The target is cell division protein ZapA from Sulfoacidibacillus, possibly a single domain of it.

Target sequence: MVDVNDEQNRVKVTIFGQSYTLRGSGSSERLTRLAALVDGKMNALFDQNSRLDFQTLAVLTALNLAEEYDTISSEYDSLLSALELEIKK

Starting binder, a 90-residue minibinder: MSEALEEAIDAQLEELEEIVVPQLRYQFDRVLEENKSIEAARRIKGLMREFMRKQYLRAGTPRAREKLAGFAARLDEEFAAYVERVRRAA

The predicted pose of the binder on its target:
């Protein structure tokens, strides 16, 4: 009775007033939290410039998330490199 | 409105916690098991605390800040216990 596809969850979310059905690994709570992340960023950008349309808000949100990921990932990689040097001493 | 953004950032930091923090704890445990000098252990703890400080400054809610501070405090406690163990063995 084990089905590999049972690891994917589906949940309905609303992002910037639009409804979506999301699929992905993880719990429904995680997918809802990720949707809230995107919704929050789009609303923050809209608050700064209410002339931005939905498509522009979504692209800018994706770029902001990519930048945050790159920053955290780079800082973590730097930490791991420094730890390796200290451990080998 | 900025509250929603801050909570979204905190959710992302909490997920990083599920992966990054266990790895850092593993690395610190290895340092202590390998009987590194107190000075080496202190330098490694300092590197980890600086990384946590950067995430702390990025955190958007008191709850996220409290979780990050808790991990830093755990490192301090483990280091203090290590120092006592080394001193007793001398």
């Amino acid at each position: 009775m084990v089905d590999v596809n049972d690891e994917q969850n589906r949940v309905k979310v609303t992002i910037f007033g639009q409804s979506y059905t999301l699929r992905g690994s993880g719990s429904s709570e995680r997918l809802t939290r990720l949707a809230a992340l995107v919704d929050g960023k789009m609303n923050a950008l809209f608050d700064q410039n209410s002339r931005l349309d939905f498509q522009t808000l979504a692209v800018l949100t994706a770029l902001n998330l990519a930048e945050e990921y790159d920053t955290i990932s780079s800082e973590y990689d730097s930490l791991l490199s420094a730890l390796e040097l200290e451990i080998k001493k | 409105m900025s509250e929603a953004l801050e909570e979204a950032i905190d959710a992302q930091l909490e997920e990083l916690e599920e992966i990054v923090v266990p790895q850092l704890r593993y690395q610190f445990d290895r340092v202590l098991e390998e009987n590194k000098s107190i000075e080496a252990a202190r330098r490694i703890k300092g590197l980890m605390r600086e990384f946590m400080r950067k995430q702390y400054l990025r955190a958007g809610t008191p709850r996220a800040r409290e979780k990050l501070a808790g991990f830093a405090a755990r490192l301090d406690e483990e280091f203090a216990a290590y120092v006592e163990r080394v001193r007793r063995a001398a």

All structures and binding outcomes here are computational predictions, and none has been measured.

## Candidate 1: A11->G

The mutation A11->G, in the binder's first helix, came out about level in the prediction with the parent sequence, here the starting design. Alanine's methyl group had rested against target R33. Glycine made no lasting contact and the binder shifted, so that small contact seemed dispensable. A11 was kept.

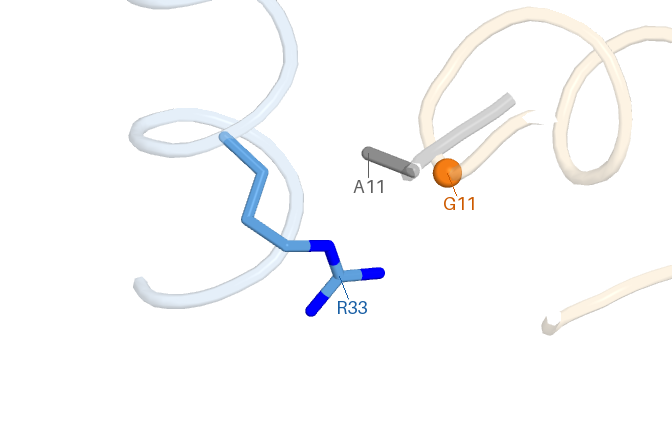
A11->G beside target R33, with the old side chain in gray, the new one in orange and target residues in blue. These views use one predicted model apiece and draw its polar contacts as dashes; a bond that most other predictions lack is treated as absent in the text.

## Candidate 2: L16->V

With L16->V in helix 1, the predicted result was essentially unchanged. Leucine had packed against target I72, which the shorter valine only grazed. Binder K54 meanwhile gained contact with target E75, perhaps offsetting the loss. The parent sequence stayed as it was.

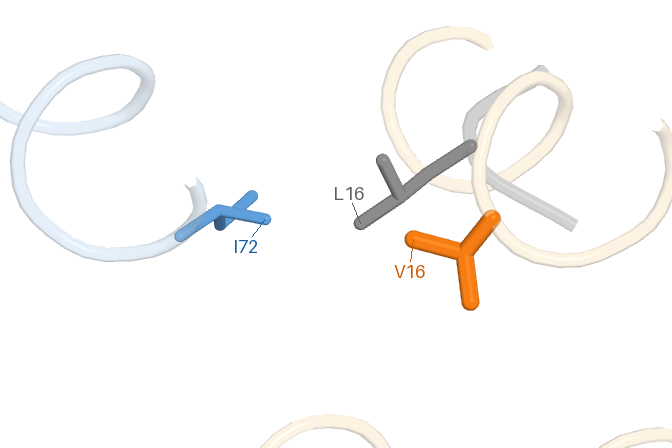
L16->V near target I72.

## Candidate 3: L5->M

L5->M, near the start of helix 1, scored about the same as the parent sequence and was not kept. Leucine had only brushed target K41, and the flexible methionine found no stable partner, so little was lost or gained.

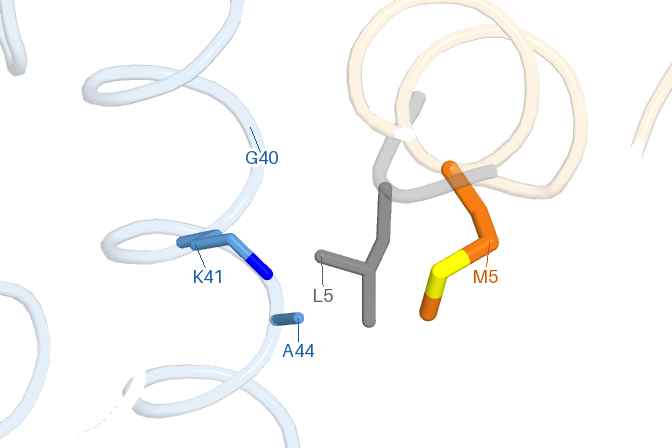
L5->M with target G40, K41 and A44.

## Candidate 4: I44->L

The helix 2 mutation I44->L came out behind in the prediction and was dropped. Isoleucine had sat against target L83 and E86, whereas with leucine the binder could not be placed reliably. Both side chains are hydrophobic and equal in size, which suggests that the position of the branch mattered.

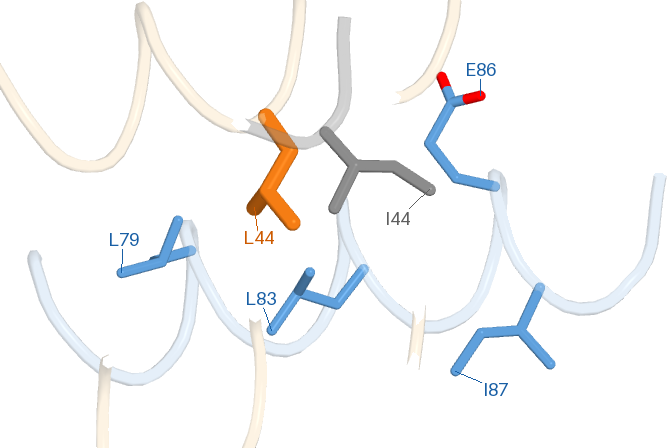
I44->L among target L79, L83, E86 and I87.

## Candidate 5: E15->L

E15->L in helix 1 left the prediction roughly where it was. Glutamate had lain against target R30 and formed a salt bridge with it. Leucine had no persistent contact and the binder moved, so this charge pair was apparently not essential at that stage. The parent sequence kept E15.

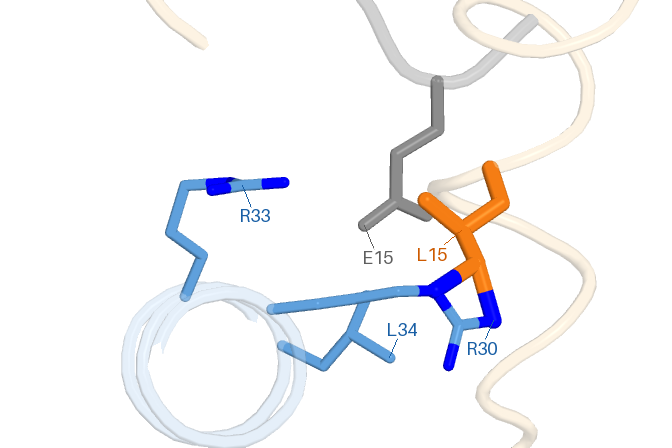
E15->L with target R30, R33 and L34.

## Candidate 6: V31->G

V31->G, late in helix 1, scored above the parent sequence and was carried forward. Valine had packed against target I87; glycine held no contact of its own, and the binder settled into a different position.

Binder L5 now met target I72, while binder Q12 hydrogen-bonded to the I72 backbone and lay against target Y76. Binder V20 lost its contact with Y76. The gain probably came from this rearrangement, which removing the valine side chain may have allowed.

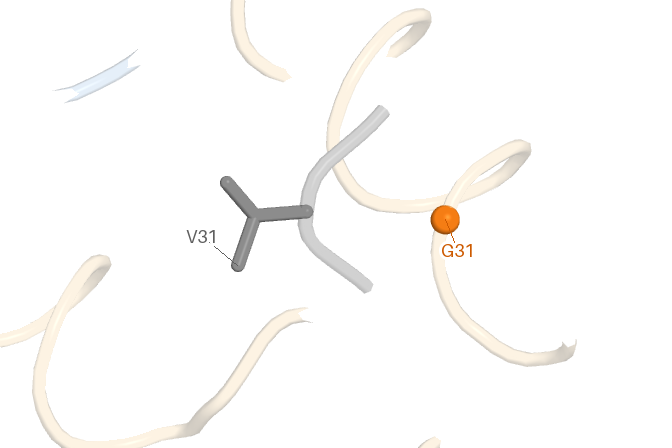
V31->G, with the old binder overlaid on the new pose and no target residue near enough to draw.

## Candidate 7: E15->N

E15->N fell far behind the new parent sequence in the prediction and was discarded. In the shifted arrangement, this helix 1 glutamate had packed against target Y76 and hydrogen-bonded to it. With the shorter, neutral asparagine, no dependable binding position emerged. Leucine had been tolerated here earlier, so the cost may reflect glutamate's new role, or asparagine's poorer fit in a helix.

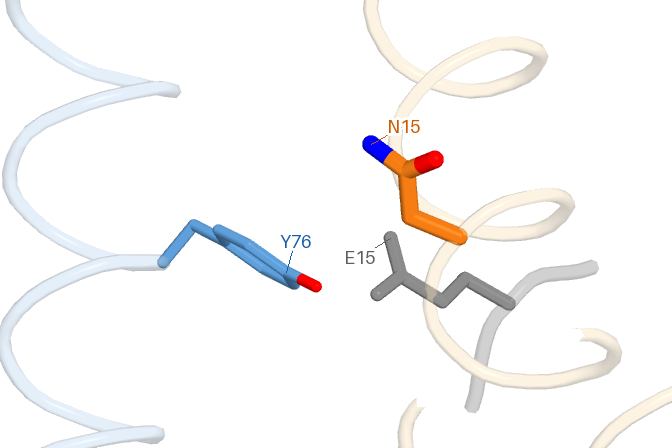
E15->N beside target Y76.

## Candidate 8: F51->L

In helix 2, F51->L scored far below the parent sequence, and F51 was retained. The phenyl ring had spanned target E75, Y76 and L79, while the leucine variant had no convincing placement. Hydrophobicity alone was apparently not enough, and this patch probably needed the broad, flat ring.

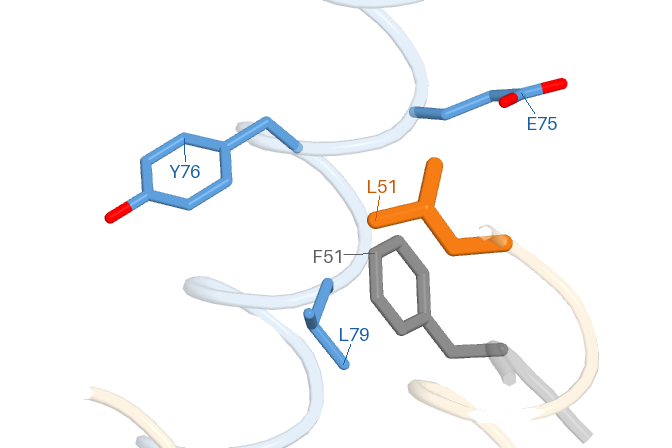
F51->L with target E75, Y76 and L79.

## Candidate 9: R43->Y and F51->N

Together, the helix 2 mutations R43->Y and F51->N came out far behind in the prediction, and neither was kept. Arginine had packed against target E86 and formed a salt bridge with it, despite the nearby positive charge of target K89. Tyrosine removed that pairing, and asparagine put a small polar group where the ring had covered target E75, Y76 and L79.

The modelled complex became unreliable. Losing F51 could have been sufficient, given the leucine result, but the two effects could not be separated.

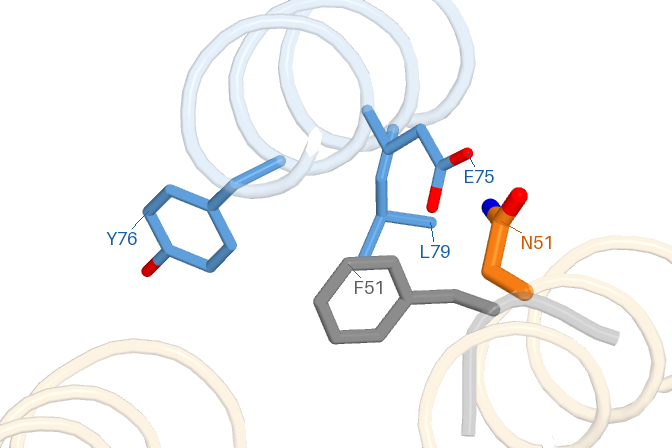
F51->N, with the variant overlaid on the earlier pose beside target E75, Y76 and L79.

## Candidate 10: L24->I and K36->Q

Combining L24->I in helix 1 with K36->Q in the following loop scored far below the parent sequence, which was retained. Binder L24 had rested on target I87, while binder K36 had no consistent contact in that pose. The variant could not be positioned with confidence. Isoleucine's different branching may have spoiled the packing, or the loss of lysine's charge may have mattered; neither mutation was tested alone.

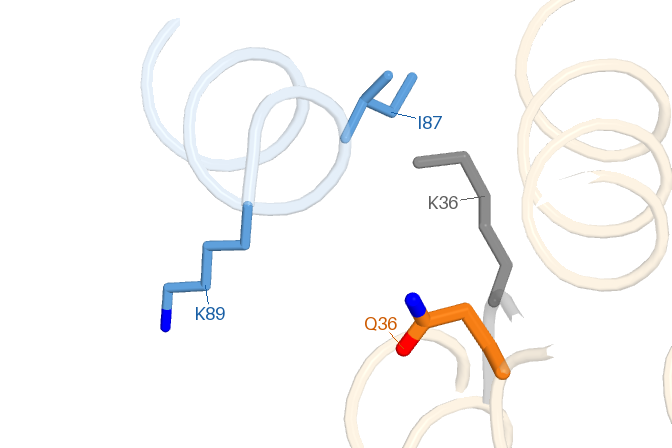
K36->Q, with the variant overlaid on the earlier pose near target I87 and K89.

## Candidate 11: L5->Y

L5->Y came out far ahead in the prediction and entered the parent sequence. Leucine had been touching target I72, but the binder shifted again and tyrosine lay across target L37, G40 and K41. Glycine leaves an open spot on a helix surface, which plausibly suited a flat ring. Methionine had found no such hold, although it was tried before V31->G.

Further along helix 1, binder A8 gained contact with target L37 and binder A11 with target R33, and binder E15 formed a salt bridge with R33. These contacts replaced those of binder Q12 with target I72 and Y76, and E15's hydrogen bond to Y76.

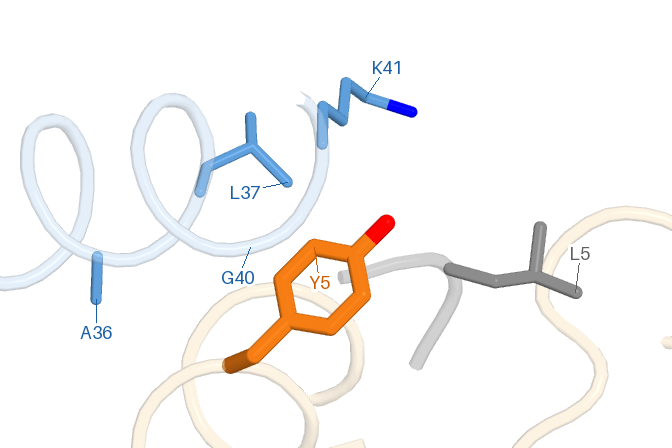
L5->Y, with the old binder overlaid on the new pose beside target A36, L37, G40 and K41.

## Candidate 12: Q27->Y and A72->G

Q27->Y in helix 1, paired with A72->G in helix 3, scored above the parent sequence, and both were carried forward. Glutamine had packed against target L83. Tyrosine kept that contact, extended over target E84 and I87, and hydrogen-bonded to E84. Binder position 72 had no steady contact as either residue. The added ring and hydroxyl were therefore the likelier cause, though no candidate isolated them.

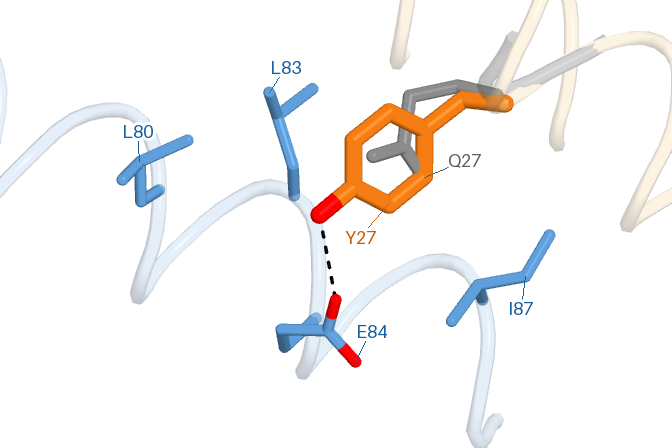
Q27->Y with target L80, L83, E84 and I87.

## Candidate 13: I9->V

The prediction was little changed by I9->V in helix 1. Valine, one carbon smaller, still packed against target L37 as isoleucine had. Binder M1 also picked up contacts with target G40 and A44, without evident benefit. I9 stayed.

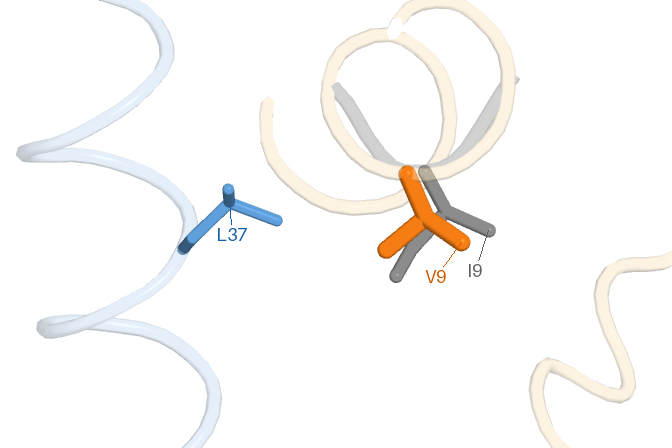
I9->V beside target L37.

## Candidate 14: P22->G and Y82->F

P22->G in helix 1 and Y82->F in helix 3 together scored level with the parent sequence and were not adopted. Neither position held a contact with the target before or after, consistent with the flat result. Binder I44 gained contact with target I87, to no clear advantage.

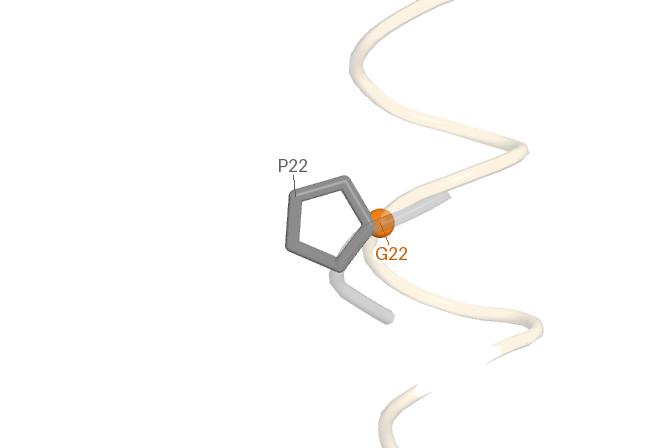
P22->G, with no target residue close enough to draw.

## Candidate 15: E7->R and I19->P

With E7->R and I19->P, both in helix 1, the candidate dropped far behind in the prediction and was set aside. Neither original residue had a stable target contact. Arginine made none either, and proline only grazed target Y76, so the contacts did not explain the loss. Proline may have distorted the helix, or the charge reversal may have been unfavorable near the target's basic residues.

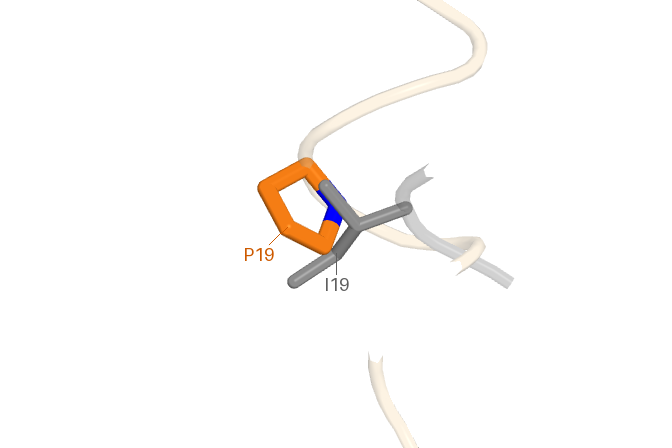
I19->P, with no target residue within drawing range.

## Candidate 16: K54->R

K54->R in helix 2 scored on a par with the parent sequence, and K54 was kept. Lysine had packed against target E75, whereas arginine preserved the positive charge but made only slight contact. That packing seemed to contribute little.

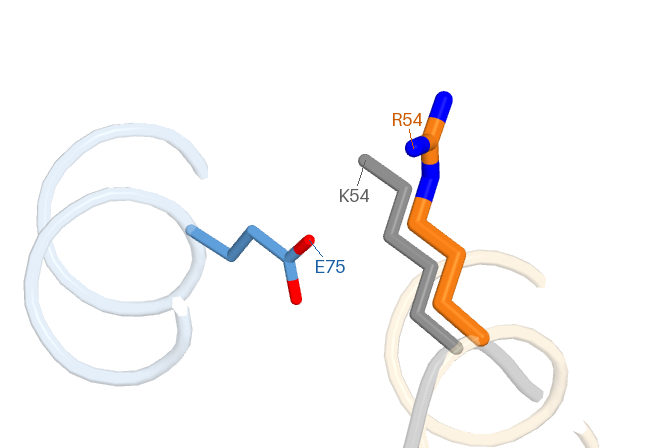
K54->R beside target E75.

## The best design and what the target favors

The best design was candidate 12, carrying L5->Y, Q27->Y, V31->G and A72->G. It came out far ahead of the starting design in the prediction, with a confidently modelled interface.

Final sequence: MSEAYEEAIDAQLEELEEIVVPQLRYYFDRGLEENKSIEAARRIKGLMREFMRKQYLRAGTPRAREKLAGFGARLDEEFAAYVERVRRAA

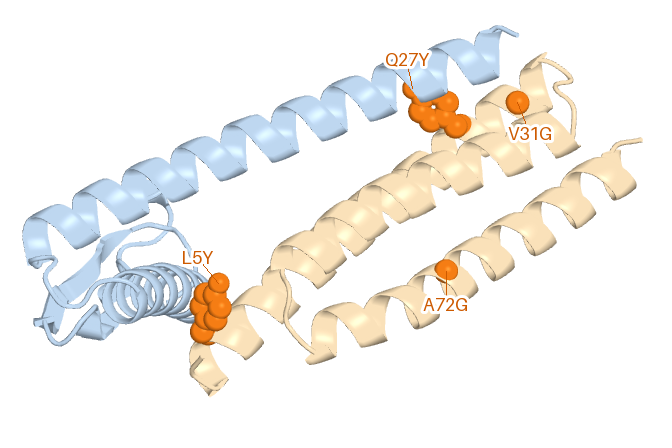
The final complex, with the target in pale blue, the binder in pale orange and side chains that differ from the start as orange spheres.

The predictions favored a hydrophobic center, with binder I44, L47, M48 and F51 covering the target helix from Y76 to L83. Position 51 appeared to need its aromatic ring, and position 44 preferred isoleucine to leucine. Charged and polar partners flanked this center: binder R43 paired with target E86, Q55 and R58 with target E75, and binder R30 with target E84. Binder K36 hydrogen-bonded to the backbone of target I87 and K89.

On helix 1, the predictions favored tyrosine at position 5, over target L37 and G40, supported by A8 and either isoleucine or valine at position 9. They probably also favored tyrosine at 27, against target L83, E84 and I87, and they preferred glycine to valine at 31. Binder E15 supplied a negative charge for target R30 and R33, though its partners changed with the pose.

The predictions argued against shrinking F51, rebranching I44 or putting asparagine at 15. Changes that lost only in pairs warrant more tentative caution: giving up R43, altering L24 or K36, reversing the charge at 7, and placing proline at 19 within the first helix.